The target is a cyclic nucleotide-binding domain-containing protein from Cytophagales: MDLKKYILEEVKPQHSNAVLGVRRFQKGEYIYMPPTKPNEVFQMVSGVVKIGSYTIDGDEVCYDFLFRQEVFGNLSYLNGQFFEFAKAVTDCELTTYDLSFYKKIIVHDHLVSEWFNRMVVSRWCKVETKLFKICTLSPMDRILSLFQEMDQKIEDSNGKFIHLPSLMTDLEISQLTGLTRQTVAKLLKSYQRVYGMPLFKTKKIKSLNNQSLQK

Our starting nanobody, numbered sequentially along its chain, is: QVQLVESGGSLVQPGGSLRLSCAASGRTFKVFEMGWFRQAPGKEREFVAAIGWRSGVANYADSAKGRFTLSRDNTKNTVYLQMNSLKPDDTAVYYCAALVLYSGPKPIPYYLYWGQGTQVTVSS

The predicted pose of the binder on its target:
Amino acid sequence: MDLKKYILEEVKPQHSNAVLGVRRFQKGEYIYMPPTKPNEVFQMVSGVVKIGSYTIDGDEVCYDFLFRQEVFGNLSYLNGQFFEFAKAVTDCELTTYDLSFYKKIIVHDHLVSEWFNRMVVSRWCKVETKLFKICTLSPMDRILSLFQEMDQKIEDSNGKFIHLPSLMTDLEISQLTGLTRQTVAKLLKSYQRVYGMPLFKTKKIKSLNNQSLQK
Amino acid sequence: QVQLVESGGSLVQPGGSLRLSCAASGRTFKVFEMGWFRQAPGKEREFVAAIGWRSGVANYADSAKGRFTLSRDNTKNTVYLQMNSLKPDDTAVYYCAALVLYSGPKPIPYYLYWGQGTQVTVSS
Repeated sequence: MDLKKYILEEVKPQHSNAVLGVRRFQKGEYIYMPPTKPNEVFQMVSGVVKIGSYTIDGDEVCYDFLFRQEVFGNLSYLNGQFFEFAKAVTDCELTTYDLSFYKKIIVHDHLVSEWFNRMVVSRWCKVETKLFKICTLSPMDRILSLFQEMDQKIEDSNGKFIHLPSLMTDLEISQLTGLTRQTVAKLLKSYQRVYGMPLFKTKKIKSLNNQSLQK
Repeated sequence: QVQLVESGGSLVQPGGSLRLSCAASGRTFKVFEMGWFRQAPGKEREFVAAIGWRSGVANYADSAKGRFTLSRDNTKNTVYLQMNSLKPDDTAVYYCAALVLYSGPKPIPYYLYWGQGTQVTVSS
């Protein structure tokens, strides 16, 4: 479902400019961060956004990279606390939905409700899949699985094409795979020596007859 | 098991061109990444170029940039390495490599497969 199109063409709210908007963010800008409680839900149009939270020491922890029509924000269902940040990783364009309006249509419009429930289940399964990989895959296979997921080309809000693996730091890779930053750095260096980085972006790869580095 | 079959290696003159191909075949697998490595006599195997299967984005070693072009045919599980402006330093056995996963009911580790190699010789 294209939610913005559906709202404009089928829901036809009396004041569409009051419930829908467009916002642009430059690379490095925060869409929101604690303690701010945004009064909007956001949807990706172009570019990449990082969502995460903070350690007790105030260090950022990456939870995910969002792109291509993915929706994020605080629906205020959990009593009180919203510790998520959202940060533009590229120049971004977002559709914004008024929070009160969004919360109404996900309950009262049967088609939007079905779409929302599918999205929630998809996000739930994504988290379970991440946990499953941490429990069952070798450290290197977790990294390879992440790079396979990220092996995509997207457009930022200025029309620039970006290969998603180029956006990740070793720290973010470590957080997305449940590894230490030191382990990620070691494994990527070993991989660059034998295979390719980000699997394919490498300046120095020395290869030996070793089919089984992953095992 | 996945088999990689390279073809197209031959003798060419300096400044010449050559096109290598590599086809992956086997049971129930998906390609994640394919590419080329090379090994000259007495040297270690070195990366040449690789392509991400989903994105189609290719990456090249510095020695290959501007001279070599990697492309893929998704329907045939095949990569092509177009090599232009060949130099004597490009003389090597060229190995196809594929990082694959098998389809199945459970999480499947990634496997790296190598071809047997194809000889490229650049000499006057």

Every structure and outcome here is computed rather than measured, so experiments might tell a different story.

## Design 1: p.Trp53Asn

We begin in the binder's CDR2, where Trp53 hydrogen-bonds through its backbone to the target's Asp151. Swapping its large ring for a small amide, p.Trp53Asn, is predicted to weaken binding greatly, and the nanobody can no longer be placed reliably. Asparagine has the same backbone, so that bond alone doesn't explain the loss. Perhaps the ring supports the loop's shape.

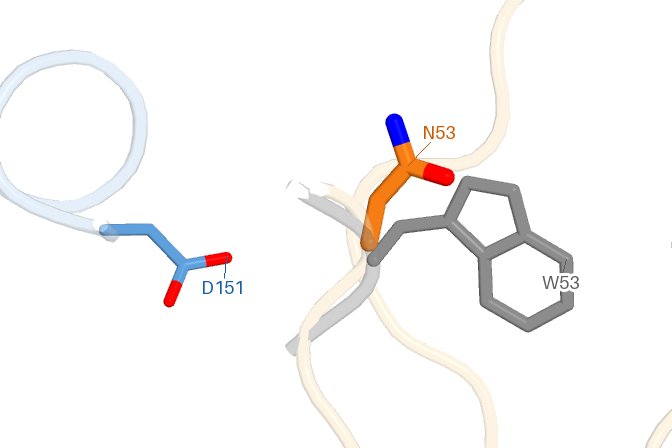
Here p.Trp53Asn is laid onto the earlier pose beside target Asp151, with the old side chain gray, the new one orange and target residues blue. Here and below, any dashes link polar atoms that lie close in one sampled model; the text goes by what most predictions agree on, which may be fewer bonds.

## Design 2: p.Ser55Arg

In the same loop, Ser55 nestles against target Asp151 and Gln152, bonding to Asp151 through both backbone and side chain. With p.Ser55Arg we get a far poorer predicted binder, whose position is uncertain. Arginine might seem a natural partner for aspartate, but it is probably too long for this close fit.

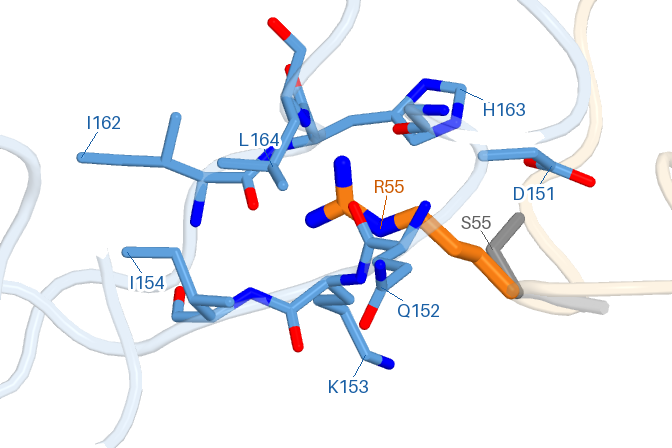
The change p.Ser55Arg is overlaid on the earlier pose, among target residues including Asp151, Gln152 and His163.

## Design 3: p.Glu33Ala

Over in CDR1, p.Glu33Ala trims a glutamate that rests on the target's Phe200. This is predicted to weaken binding. There is no trustworthy pose to inspect, but a lone methyl group may leave a gap.

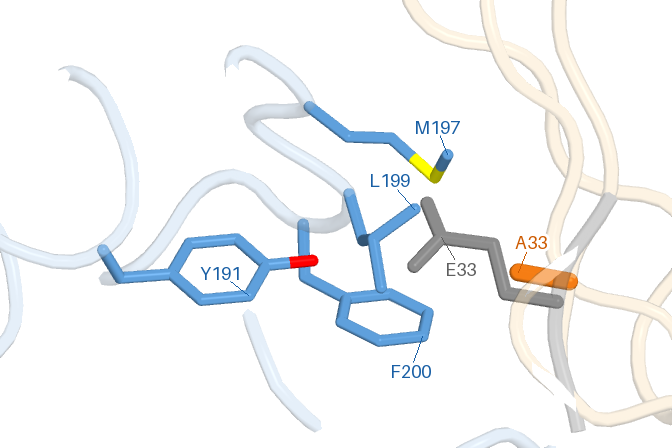
We see p.Glu33Ala with target Tyr191, Met197, Leu199 and Phe200.

## Design 4: p.Phe32Tyr and p.Leu101Asp

The binder's Phe32 lies against target Phe147, Gln148 and Leu199, while Leu101 in CDR3 just grazes Gln148. Together, p.Phe32Tyr and p.Leu101Asp make a much poorer predicted binder, with no dependable placement. Burying the extra hydroxyl or the new charge could be costly, and we can't separate the two.

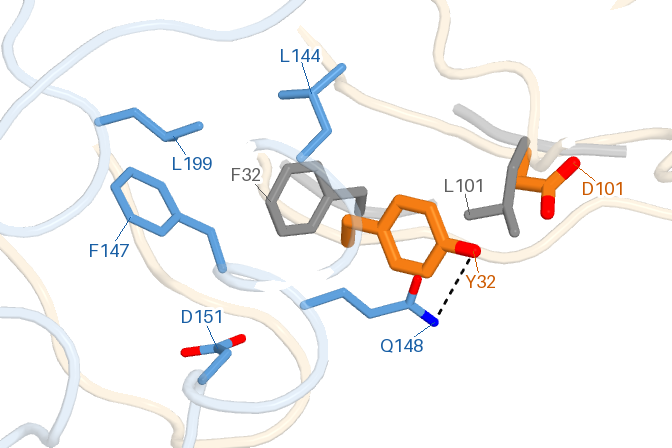
Both p.Phe32Tyr and p.Leu101Asp appear with target residues including Phe147, Gln148 and Leu199.

## Design 5: p.Phe32Glu and p.Pro107Val

Now p.Phe32Glu puts an acid at that same largely hydrophobic patch, and p.Pro107Val replaces a CDR3 proline lying on target Phe132 and Leu137. The pair is predicted to weaken binding sharply, so the starting nanobody remains our reference. No clear pose emerges. Position 32 may dislike polarity, although neither replacement there comes alone.

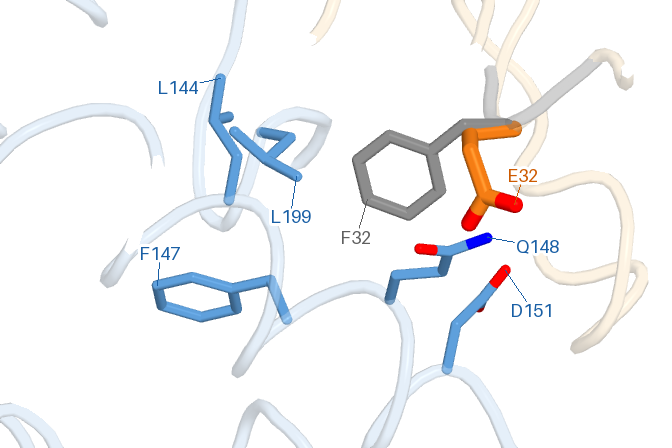
On the earlier pose, p.Phe32Glu is shown with target Leu144, Phe147, Gln148, Asp151 and Leu199.

## Design 6: p.Gly52Tyr and p.Tyr111Ser

Gly52 in CDR2 only brushes the target's Asp151 and Phe200, and Tyr111 in CDR3 has no lasting partner on the target. Combining p.Gly52Tyr with p.Tyr111Ser gives a better predicted binder, which becomes the reference.

Tyr52 presses against target Asp151, His163 and Phe200, and hydrogen-bonds to the backbone of Pro198 and Phe200. Ser111 stays unengaged. The pose shifts, bringing binder Leu99 onto target Tyr191 and breaking the backbone bond from binder Trp53 to target Asp151. Tyrosine plausibly fills space that glycine leaves empty, but the gain belongs to the pair.

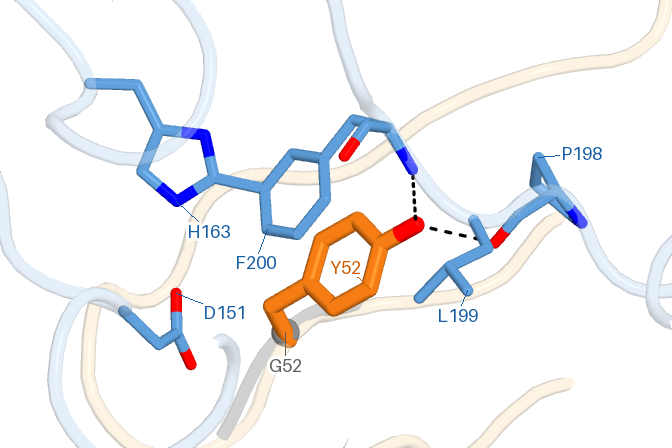
With the old binder laid onto the new pose, p.Gly52Tyr appears among target Asp151, His163, Pro198, Leu199 and Phe200.

## Design 7: p.Pro109Ser

Pro109 in CDR3 makes only glancing contact with target Asp141. The change p.Pro109Ser is predicted to strengthen binding, and we carry it into the reference. Serine's contact is just as faint, but the pose adjusts and the neighbouring Tyr110 regains its packing against target Gln148. Releasing proline's constraint on the backbone may let the loop settle more comfortably.

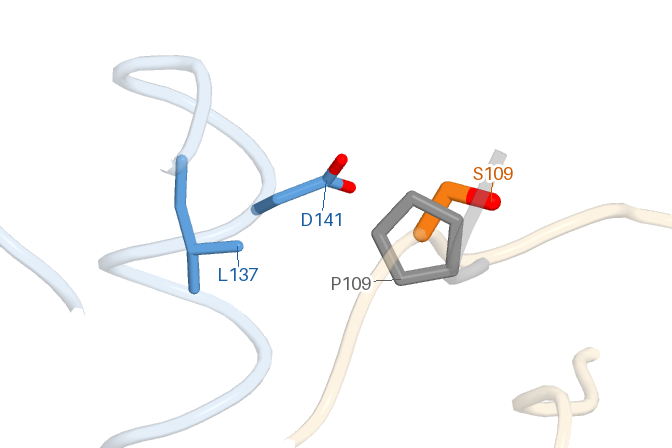
This view shows p.Pro109Ser with target Leu137 and Asp141.

## Design 8: p.Ser109Leu and p.Tyr110Asp

Next come p.Ser109Leu and p.Tyr110Asp. While the binder's Ser109 skims target Asp141, its Tyr110 spans the helical target residues Asp141, Leu144, Ser145 and Gln148, bonding to Gln148 and, through its own backbone, to Asp141. The result is a far poorer predicted binder.

Leu109 reaches target Leu144 and Tyr195, but Asp110 retains only a light touch on Tyr195. Losing the ring and introducing an acid that could repel target Asp141 are likely costs, though the leucine may contribute.

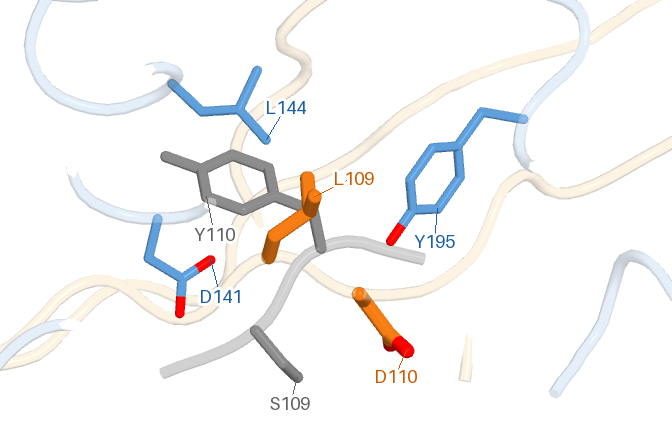
Target Asp141, Leu144 and Tyr195 accompany p.Tyr110Asp and p.Ser109Leu, with the old binder laid onto the new pose.

## Design 9: p.Ser55Lys and p.Lys106Tyr

In the reference, binder Ser55 hydrogen-bonds to target Asp151 and His163, and Lys106 in CDR3 leans on target Phe132. Making p.Ser55Lys and p.Lys106Tyr is predicted to weaken binding severely.

The nanobody docks differently, with Lys55 just reaching target Tyr30 and Glu60, and Tyr106 engaging target Leu78, Asn79 and Gln81. These contacts apparently cannot make up for the earlier arrangement, and either change could drive the move.

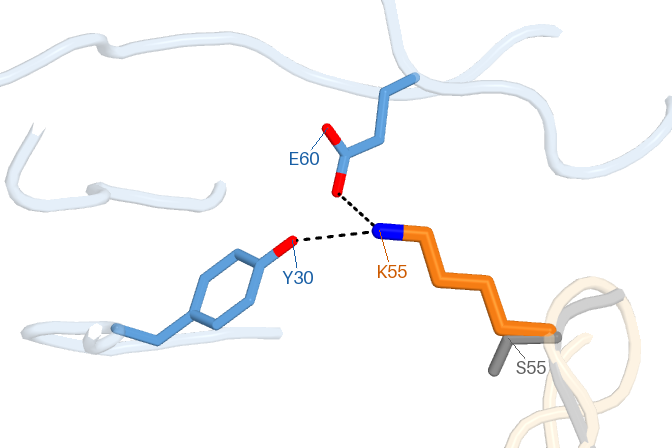
The old binder is laid onto the new pose to show p.Ser55Lys near target Tyr30 and Glu60.

## Design 10: p.Ser55Glu and p.Val57Lys

Here p.Ser55Glu replaces the same hydrogen-bonding serine with an acid, and p.Val57Lys replaces a CDR2 valine resting on target His163. This is a much poorer predicted binder. It adopts another pose, in which neither new residue holds on to the target. Long side chains of either charge at 55 now accompany large losses, suggesting that size matters, although Lys57 may share the blame.

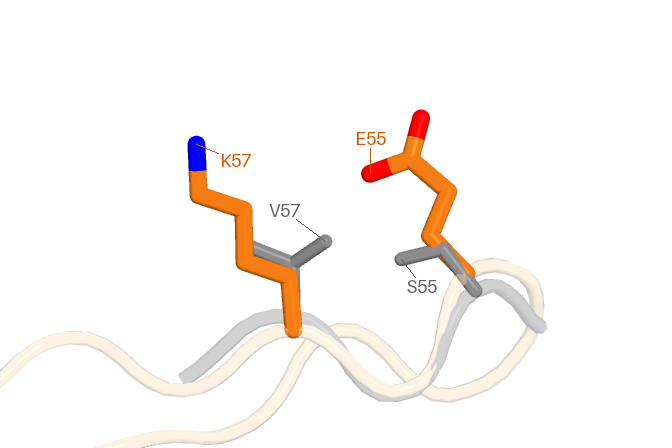
We see p.Ser55Glu and p.Val57Lys with the old binder laid onto the new pose, and no target residue near enough to draw.

## Design 11: p.Tyr110Met

Back in CDR3, p.Tyr110Met exchanges the ring covering target Asp141, Leu144, Ser145 and Gln148 for a flexible hydrophobic chain. The change is predicted to weaken binding. Methionine keeps only Leu144, which binder Leu99 no longer packs against, and new framework contacts with target Ser207 and Leu208 don't appear to compensate. This helix seems to prefer a broad, flat ring.

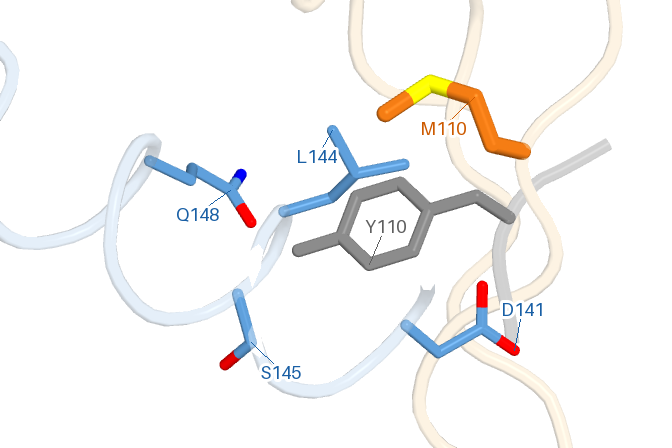
Target Asp141, Leu144, Ser145 and Gln148 are drawn around p.Tyr110Met.

## Design 12: p.Ser109Thr

With p.Ser109Thr, we add a methyl group to the serine that skims target Asp141. Predicted binding is essentially unchanged, and the reference keeps serine. Threonine touches Asp141 just as lightly, and extra contacts from binder Tyr52 and Leu99 bring no clear benefit. This peripheral position seems to accept either small polar residue.

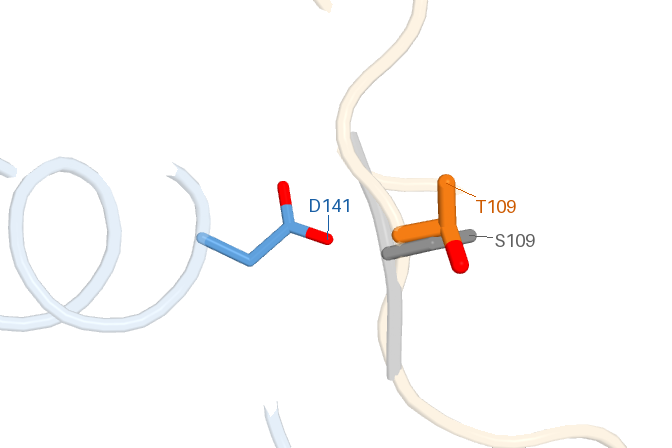
Here p.Ser109Thr appears beside target Asp141.

## Design 13: p.Pro107Tyr

The binder's Pro107 has no persistent target contact in the current reference. Introducing p.Pro107Tyr yields a poorer predicted binder. The tyrosine finds no partner either. Nearby, binder Tyr110 loses its backbone bond to target Asp141 and its packing with Gln148, while gaining a bond to the Ser145 backbone. The proline may therefore help indirectly, by shaping CDR3.

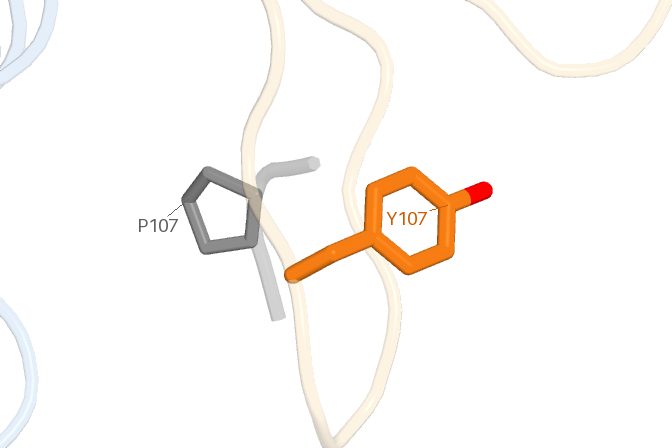
The old binder is laid onto the new pose at p.Pro107Tyr, with no target residue close enough to show.

## Design 14: p.Glu33Asp

Binder Glu33 now hydrogen-bonds to target Tyr191 and lies against Met197. Shortening it through p.Glu33Asp leaves predicted binding about level, so glutamate stays. Aspartate keeps the Met197 contact but drops the bond, while binder Phe32 picks up target Leu144. That bond may be dispensable, or the new packing may offset its loss.

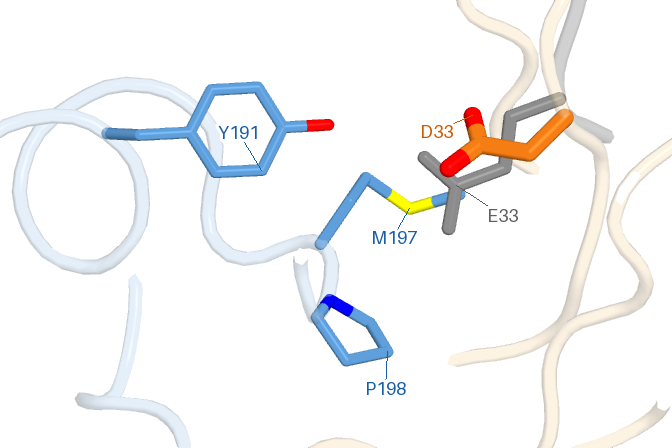
We see p.Glu33Asp with target Tyr191, Met197 and Pro198.

## Design 15: p.Tyr110Phe

The change p.Tyr110Phe removes just the hydroxyl from the tyrosine that lies along the target helix and bonds to its Gln148. It is predicted to strengthen binding, and this design becomes the reference.

Phe110 still covers target Asp141, Leu144 and Ser145 and keeps the backbone bond to Asp141. It lets go of Gln148, where binder Leu101 now packs. Binder Leu99 trades target Leu144 for Tyr195, and binder Tyr52 gains target Leu199. The ring appears to be the useful part, and removing the hydroxyl may let other residues fit better.

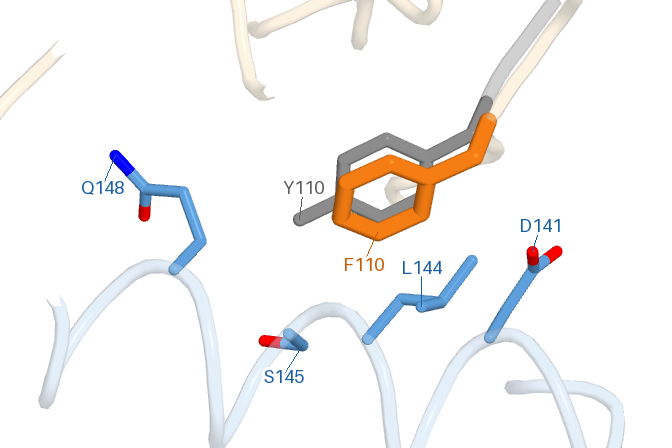
This close-up shows p.Tyr110Phe with target Asp141, Leu144, Ser145 and Gln148.

## Design 16: p.Leu99Ile and p.Phe110Tyr

In CDR3, p.Leu99Ile reshapes the side chain touching target Tyr191 and Tyr195, while p.Phe110Tyr returns the hydroxyl to the ring on target Asp141, Leu144 and Ser145. We get a comparable predicted binder, and the reference stands. Ile99 keeps both partners, and Tyr110 recovers its packing and bond with target Gln148. Isoleucine might offset a cost of the hydroxyl, but the contacts don't settle that.

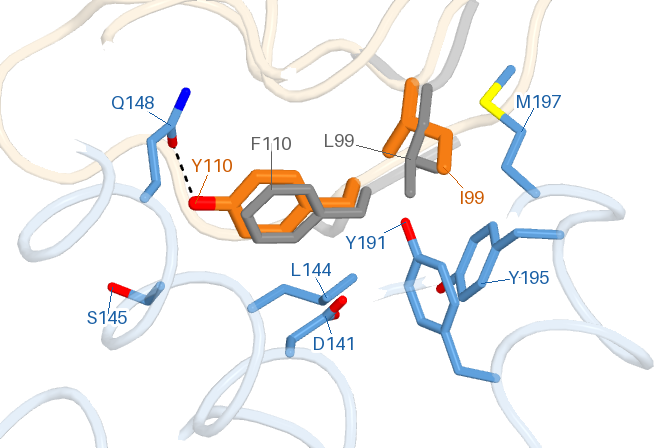
Both p.Phe110Tyr and p.Leu99Ile appear with target residues including Asp141, Gln148, Tyr191 and Tyr195.

## What this target wants

The best overall is design 15, a far better predicted binder than the start, though its modelled interface is only moderately certain. It carries p.Gly52Tyr, p.Pro109Ser, p.Tyr110Phe and p.Tyr111Ser: QVQLVESGGSLVQPGGSLRLSCAASGRTFKVFEMGWFRQAPGKEREFVAAIYWRSGVANYADSAKGRFTLSRDNTKNTVYLQMNSLKPDDTAVYYCAALVLYSGPKPISFSLYWGQGTQVTVSS

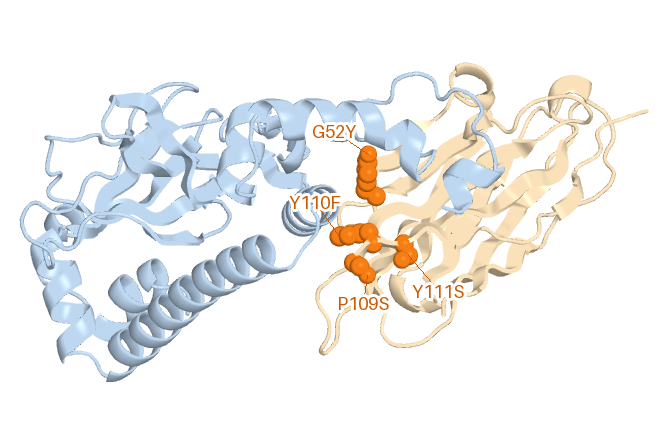
The whole final complex has the target in pale blue, the binder in pale orange and side chains that differ from the start as orange spheres.

In CDR2, the predictions favor a small hydrogen-bonding serine at 55, which joins binder Arg54 in holding the target loop around Asp151. They also favor Tyr52 reaching the target backbone at Pro198 and Phe200, remembering that it arrives together with Ser111.

In CDR3, they favor an aromatic ring at 110, preferably phenylalanine, against the target helix around Leu144. A branched hydrophobic residue at 99 suits target Tyr191 and Tyr195, while proline at 107 and serine or threonine at 109 probably help position the loop. In CDR1, they support keeping Phe32 against target Phe147, and either acid at 33 beside target Met197.

The predictions discourage shrinking binder Trp53 to asparagine or Glu33 to alanine, putting long charged residues at 55, and giving up the ring at 110. More tentatively, because those changes come in pairs, they also discourage added polarity at binder positions 32 and 101.